# A nanobody at the surface of a bacterial SCP2 domain

The surface covered by the binder consists of two helical stretches and the strands beside them, and it mixes hydrophobic with polar and charged side chains. It belongs to a bacterial SCP2 domain-containing protein, and the binder is a 118-residue nanobody. All structures and binding outcomes here are computed predictions, not measurements.

Target sequence: MKLSFLLFVLFLKLSRAARTHTAFKNYIGTVQLRILIKTADNRWGRVFIFDQGRVLSKSGADHPFDAALVWSDPNTAFKVMLAGTDEATFAAAAGGKVKVEGMAYYIQWFNDAVKLIM

Starting nanobody: QVQLVESGGGLVQAGGSLRLSCAASGSVSSINIVGWYRQAPGKERELVAAINLISGRTYYADSVKGRFTISRDNAKNTVYLQMNSLKPEDTAVYYCAAMLRGSIEIYWGQGTQVTVSS

Co-folded model of the target and the binder:
């Protein structure tokens, strides 16, 4: 519940920025990428789809992706993403609470895109 | 990739001091956070201290605040943990961990033993 709401809000912010935020628009350019954020049990997730200047998304964990952030549980995902700090991410990653599947470079790209609108 | 080598562990009397070093090699320019973890026998690994190499912000576990100091020497690609006023409960294997910018993959050192006798 909390994680799904946070991911939906993140989608709304990214989608709005793709229309209205000059630096964000320039950064995402014409990139085509699918970034999935999900829990390891596949109960919760959202895929963020960057498609030639547009940002779309679909709820759920069962989607194709180029890279995924996989969280151990939804409460940890919510707390770390809400904190929004590299330090919270480090603690979670080093504790085995989050990992990357697919191309880690695309996760870096996505994180940098999000930082532009925060 | 990144390799981490810890040094500076050893046996010390309670109340004594040690300085741990974590030397990084490989793709060191991409590292954004370095932290120290410790694991005592029969216990889970716990975060002791961390430093964000971009912002300079530091974190300390409550159990070590005021006694331990994390610092860095960018010219040597080395992070230090100065441990003062050591107690027997600080006895553990200490591990250096690093996270690369944007990636959540964690690189670990092999660990260095710290033993504090009463």
């Amino acid at each position: 519940m909390k994680l799904s709401f946070l991911l939906f809000v993140l989608f709304l912010k990214l989608s709005r920025a793709a229309r209205t935020h000059t630096a964000f628009k320039n950064y995402i350019g014409t990139v085509q990428l699918r970034i999935l954020i999900k829990t390891a049990d596949n109960r919760w997730g959202r895929v963020f789809i960057f498609d030639q200047g547009r940002v779309l998304s679909k709820s759920g964990a069962d989607h194709p992706f180029d890279a995924a952030l996989v969280w151990s549980d939804p409460n940890t995902a919510f707390k770390v993403m809400l904190a929004g700090t590299d330090e919270a991410t480090f603690a979670a990653a080093a504790g085995g609470k989050v990992k990357v599947e697919g191309m880690a470079y695309y996760i870096q790209w996505f994180n940098d895109a999000v930082k532009l609108i925060m | 990739q990144v390799q981490l080598v810890e040094s500076g562990g050893g046996l010390v009397q309670a109340g004594g001091s040690l300085r741990l070093s974590c030397a990084a090699s490989g793709s060191v320019s991409s590292i954004n956070i370095v932290g120290w973890y410790r694991q005592a026998p029969g216990k889970e690994r716990e975060l002791v201290a961390a430093i964000n190499l971009i912002s300079g912000r530091t974190y300390y576990a409550d159990s070590v605040k005021g006694r331990f100091t994390i610092s860095r020497d960018n010219a040597k690609n080395t992070v230090y943990l100065q441990m003062n006023s050591l107690k027997p409960e600080d006895t553990a294997v200490y591990y250096c961990a690093a996270m690369l910018r944007g990636s959540i993959e964690i690189y670990w050192g092999q660990g260095t033993q710290v033993t504090v006798s009463s």

Residues are numbered sequentially along each chain, not by an antibody scheme. At the outset, the binder's I33, Y37, A97, M99 and I106 surround target F90, while its N32 and N52 hydrogen-bond to target D86 and E87. Further along, binder I104 rests on the strands, and R101 and G102 meet target D112 and N111, respectively. Each mutant is made from the running best and compared with it.

## The tip of CDR3

The first mutant, S103L, replaces a binder serine that has no stable contact with the target. It probably leaves the binder holding on about as tightly. The leucine lies against target Q108, but a hydrophobic group seems to gain little beside this polar residue. The running best is unchanged.

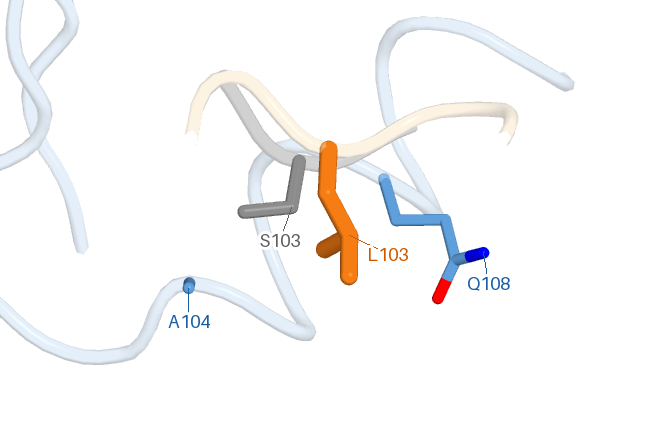
S103L near target A104 and Q108, with the old side chain in gray, the new one in orange and target residues in blue. Here and below, any dashes link polar atoms that lie close in one sampled model; the description keeps to bonds found in a majority of the models.

G102H adds a side chain where the binder's backbone hydrogen-bonds to target N111. The mutant is predicted to bind about as readily as before. Histidine touches and hydrogen-bonds to target D112, and binder S103 now reaches Q108, but the N111 bond disappears. These changes may cancel, and glycine stays.

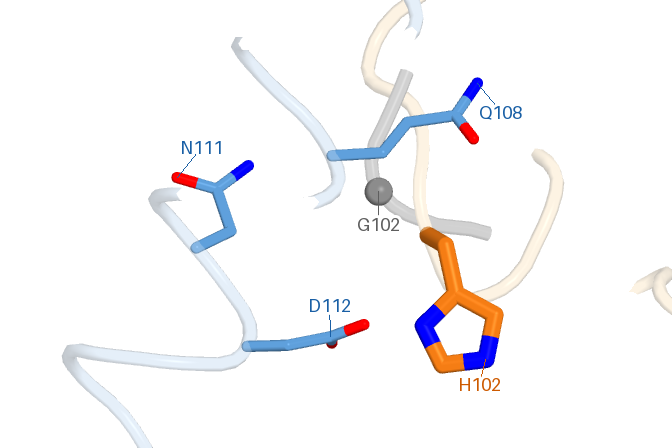
G102H with target Q108, N111 and D112.

## Around F90 and its helix

G35F alters a CDR1 glycine that only grazes target F90. The predicted grip loosens greatly, and the mutation is dropped. No reliable binding arrangement emerges, perhaps because the added ring takes space that F90 needs.

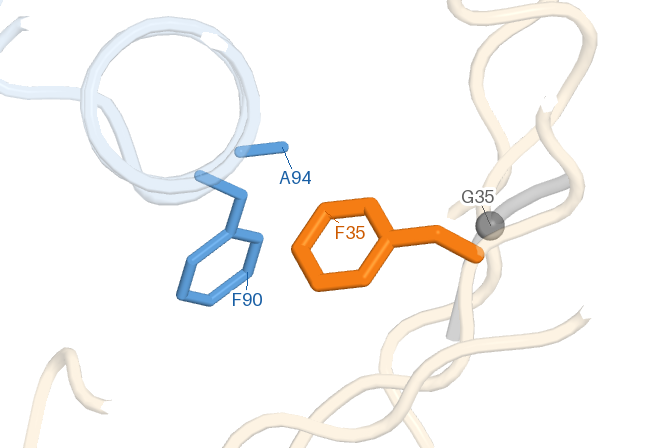
G35F with target F90 and A94.

Y59D replaces a CDR2 tyrosine with no lasting target contact. The model counts this as a gain for binding, and it enters the running best. The aspartate makes no lasting contact either, so the contacts do not explain the improvement.

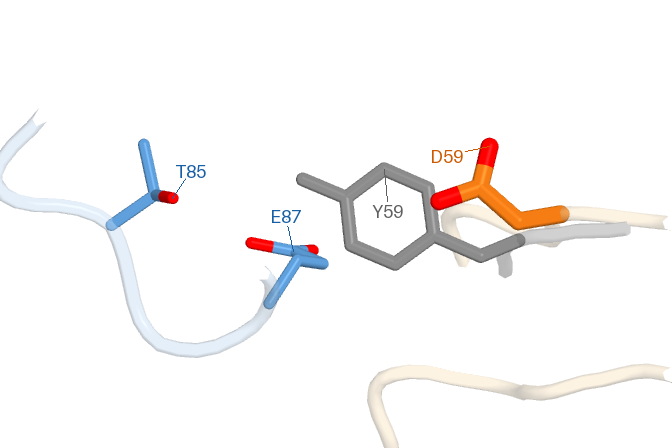
Y59D with target T85 and E87.

G35I puts a branched aliphatic side chain on the binder glycine at the edge of target F90. The mutant is predicted to stick far less tightly and is discarded. Again the complex cannot be placed with confidence, which suggests that the difficulty is not peculiar to an aromatic ring.

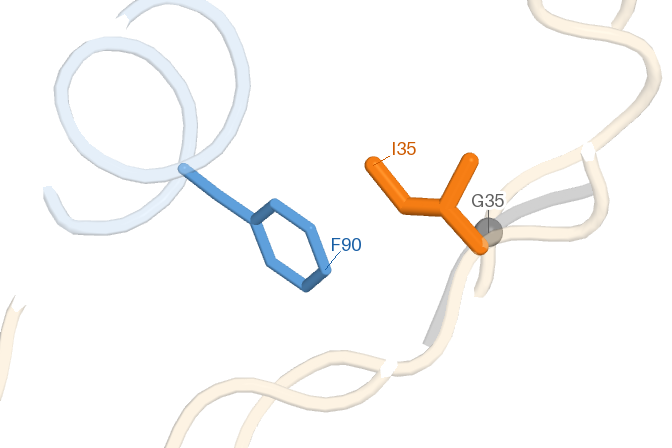
G35I beside target F90.

V34D changes the neighboring CDR1 valine, also in marginal contact with target F90. It probably leaves the binder much more weakly attached, so valine is retained. There is no dependable modelled complex. This position usually points into a nanobody's core, where a charge could disturb the fold that supports the interface.

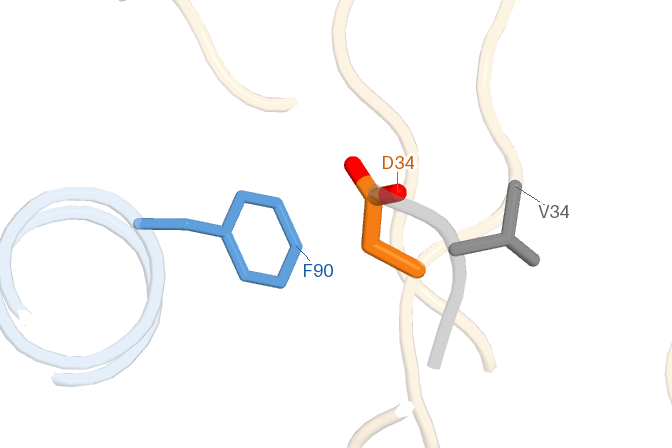
V34D beside target F90.

## CDR3 along the Q108–K115 helix

G102S returns to the binder glycine whose backbone bonds to target N111. The binder is now predicted to engage the target more readily, and the mutation joins Y59D in the running best. Serine preserves the N111 bond, touches Q108 and hydrogen-bonds to D112 and K115. A small hydroxyl, able to donate and accept hydrogen bonds, appears to reach these charged partners without displacing the backbone, as histidine may have done.

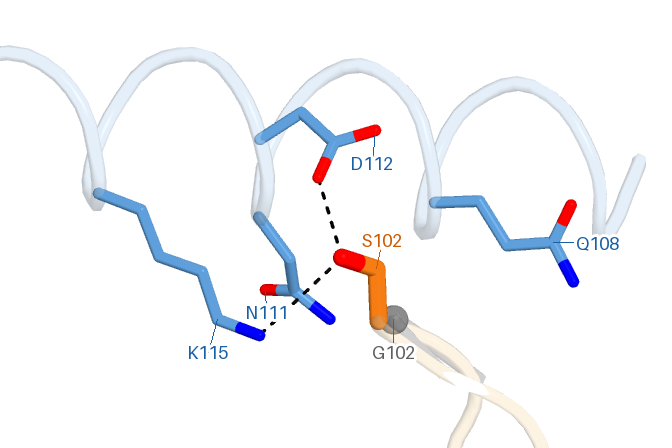
G102S with target Q108, N111, D112 and K115.

S103R lengthens the next binder serine, which by now rests against target Q108. The modelled grip loosens, and the mutation is set aside. Arginine keeps that contact and adds a hydrogen bond to Q108, but binder S102 loses its bond to K115 and binder I104 loses contact with K99. The new bond seems to come at the expense of the surrounding loop's fit.

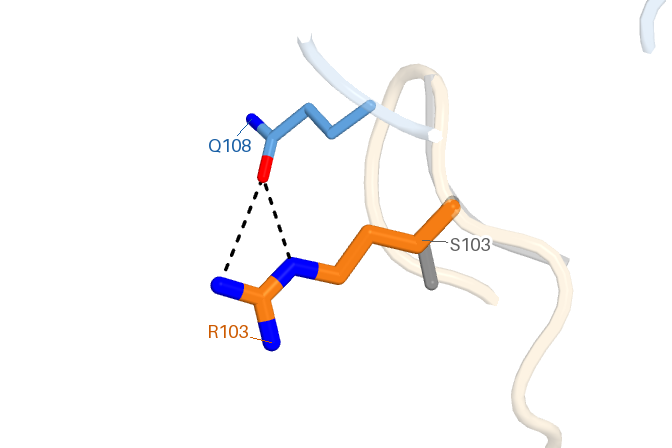
S103R beside target Q108.

R101K replaces a binder arginine that, in the running best, merely brushes target K115. In the prediction, this makes little difference to binding, and arginine stays. The lysine's backbone hydrogen-bonds to target Q108, while binder S102 loses its K115 bond. Another long, positive side chain appears to be an adequate substitute.

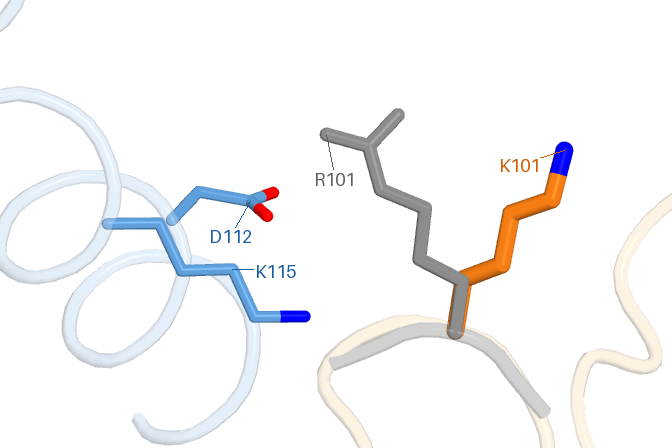
R101K with target D112 and K115.

R101L removes the charge from the same arginine at the fringe of target K115. The mutant is expected to stick far less tightly and is not kept. Leucine settles against target D86 and T89, and the N32–D86 and S102–D112 hydrogen bonds and the I33–E87 contact all disappear (binder residues first). Since lysine is tolerated, the likely problem is that a hydrophobic residue draws the loop into another position and unsettles both polar patches.

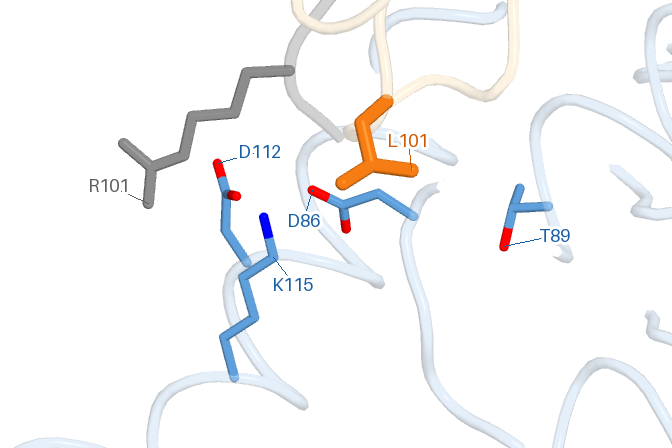
R101L with target D86, T89, D112 and K115.

## The side chains bordering F90

A98Q enlarges a CDR3 alanine that has only slight contact with target F90. It probably weakens binding, and alanine is kept. Glutamine engages F90 no more closely, and binder N32 gains packing against D86. These contacts do not account for the loss.

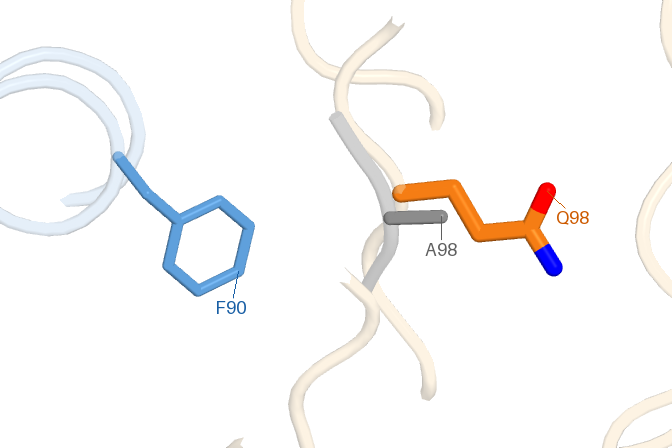
A98Q beside target F90.

M99W replaces a CDR3 methionine lying across target D86, T89 and F90. The mutant is predicted to bind much less readily and is dropped. It yields no trustworthy arrangement of the complex. A flexible methionine can follow the contour of the helix, whereas the broad, rigid tryptophan probably cannot.

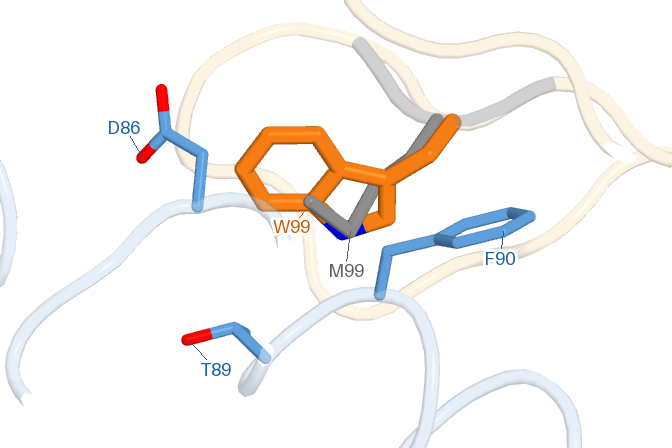
M99W with target D86, T89 and F90.

G35S makes a small, polar addition to the CDR1 glycine that skirts target F90. The computed grip loosens sharply, so glycine remains. Serine does press against F90, but that added contact brings no benefit. Together with phenylalanine and isoleucine, it suggests that even a small side chain crowds this site.

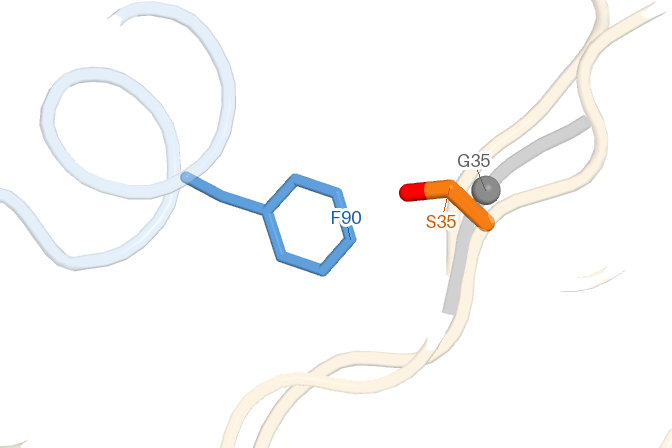
G35S beside target F90.

I106M alters a CDR3 isoleucine seated on target F90, A93 and A94. The prediction is a loss for binding, and the mutation is discarded. Methionine keeps the same partners, binder R101 forms a salt bridge with D112, and binder E105 reaches A104. However, binder I104 loses contact with K99 and V100. The longer, unbranched side chain may shift how the loop sits.

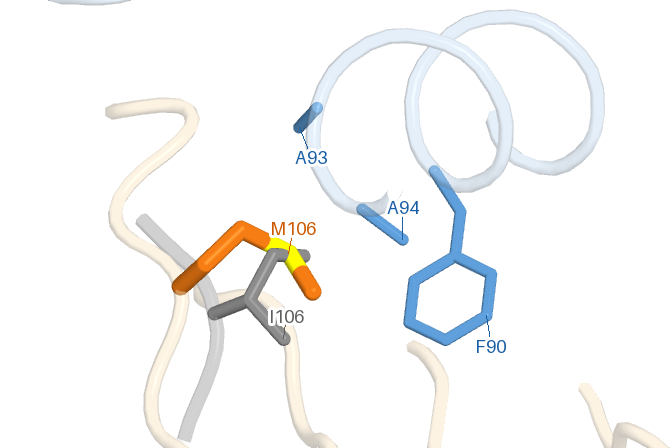
I106M with target F90, A93 and A94.

I106V shortens the same isoleucine over target F90, A93 and A94. The mutant is expected to stick about as well as before, and isoleucine stays. Valine retains those contacts, binder R101 bridges to D112, and binder I33 loses contact with D86. Valine shares isoleucine's branching next to the backbone, which may matter more here than length.

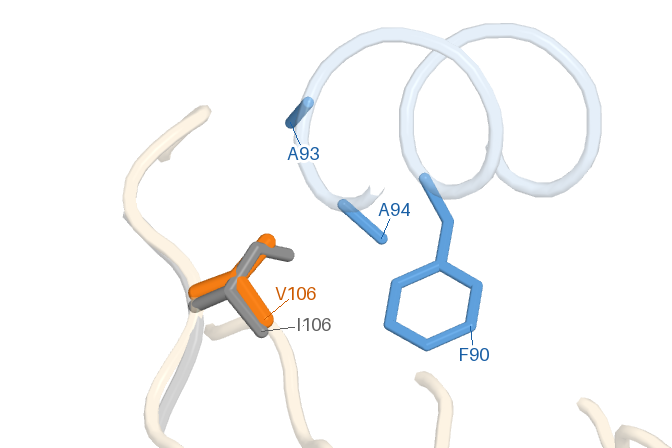
I106V with target F90, A93 and A94.

## E87 and the strands

R57T replaces a CDR2 arginine that forms a salt bridge with target E87. It probably leaves binding about as tight, and the running best is unchanged. Threonine scarcely reaches E87, so the bridge appears dispensable, perhaps because water competes for it.

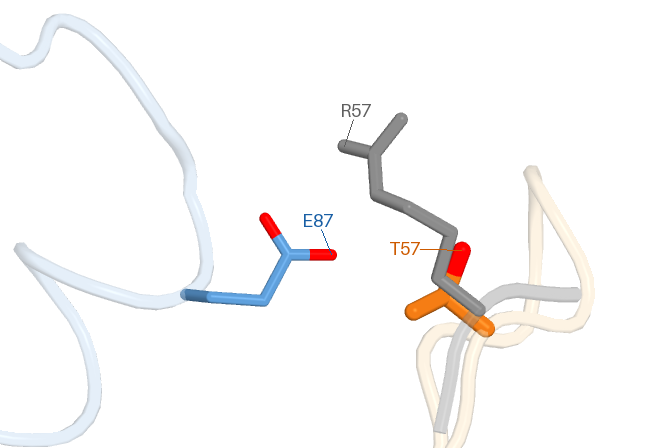
R57T beside target E87.

I104V trims the CDR3 isoleucine that rests on target L69, V98, K99 and V100. The binder is predicted to bind more readily, and the mutation is carried forward. Valine keeps L69 and V98 but gives up K99 and V100, while binder R101 forms a salt bridge with D112. The smaller side chain may let the loop seat more comfortably. The bridge alone is an unlikely explanation, since it also appears with I106M and I106V without a gain.

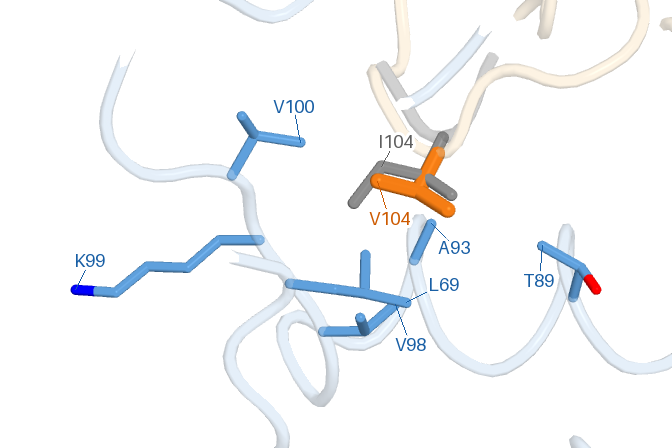
I104V with target L69, T89, A93, V98, K99 and V100.

## The complex as a whole

The best design combines Y59D, G102S and I104V. Its interface is modelled with confidence, and its predicted binding is far better than that of the starting nanobody.

Final sequence: QVQLVESGGGLVQAGGSLRLSCAASGSVSSINIVGWYRQAPGKERELVAAINLISGRTDYADSVKGRFTISRDNAKNTVYLQMNSLKPEDTAVYYCAAMLRSSVEIYWGQGTQVTVSS

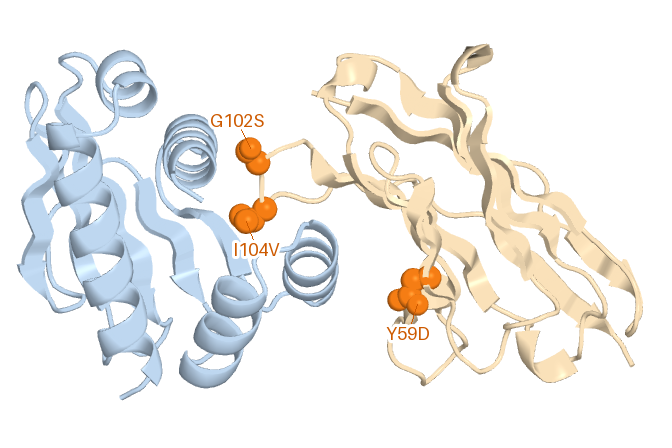
The final complex, with the target in pale blue, the binder in pale orange and the side chains that differ from the start as orange spheres.

The predictions favor a close hydrophobic enclosure of target F90 and its helical neighbors by binder I33, Y37, A97, M99, I106 and W108. Within it, they prefer glycine at binder position 35, methionine over tryptophan at 99, and isoleucine or valine over methionine at 106. Valine at 104 suits target L69 and V98.

On the polar flanks, binder N32 and N52 retain hydrogen bonds to target D86 and E87, although neither was varied. The helix from target Q108 to K115 is best served by serine at binder position 102, with arginine or lysine at 101. Aspartate is favored over tyrosine at 59 for reasons the contacts leave open, and the salt bridge from position 57 seems optional. The predictions argue most strongly against any tested side chain at 35, aspartate at 34, tryptophan at 99 and leucine at 101, and also against glutamine at 98 and arginine at 103.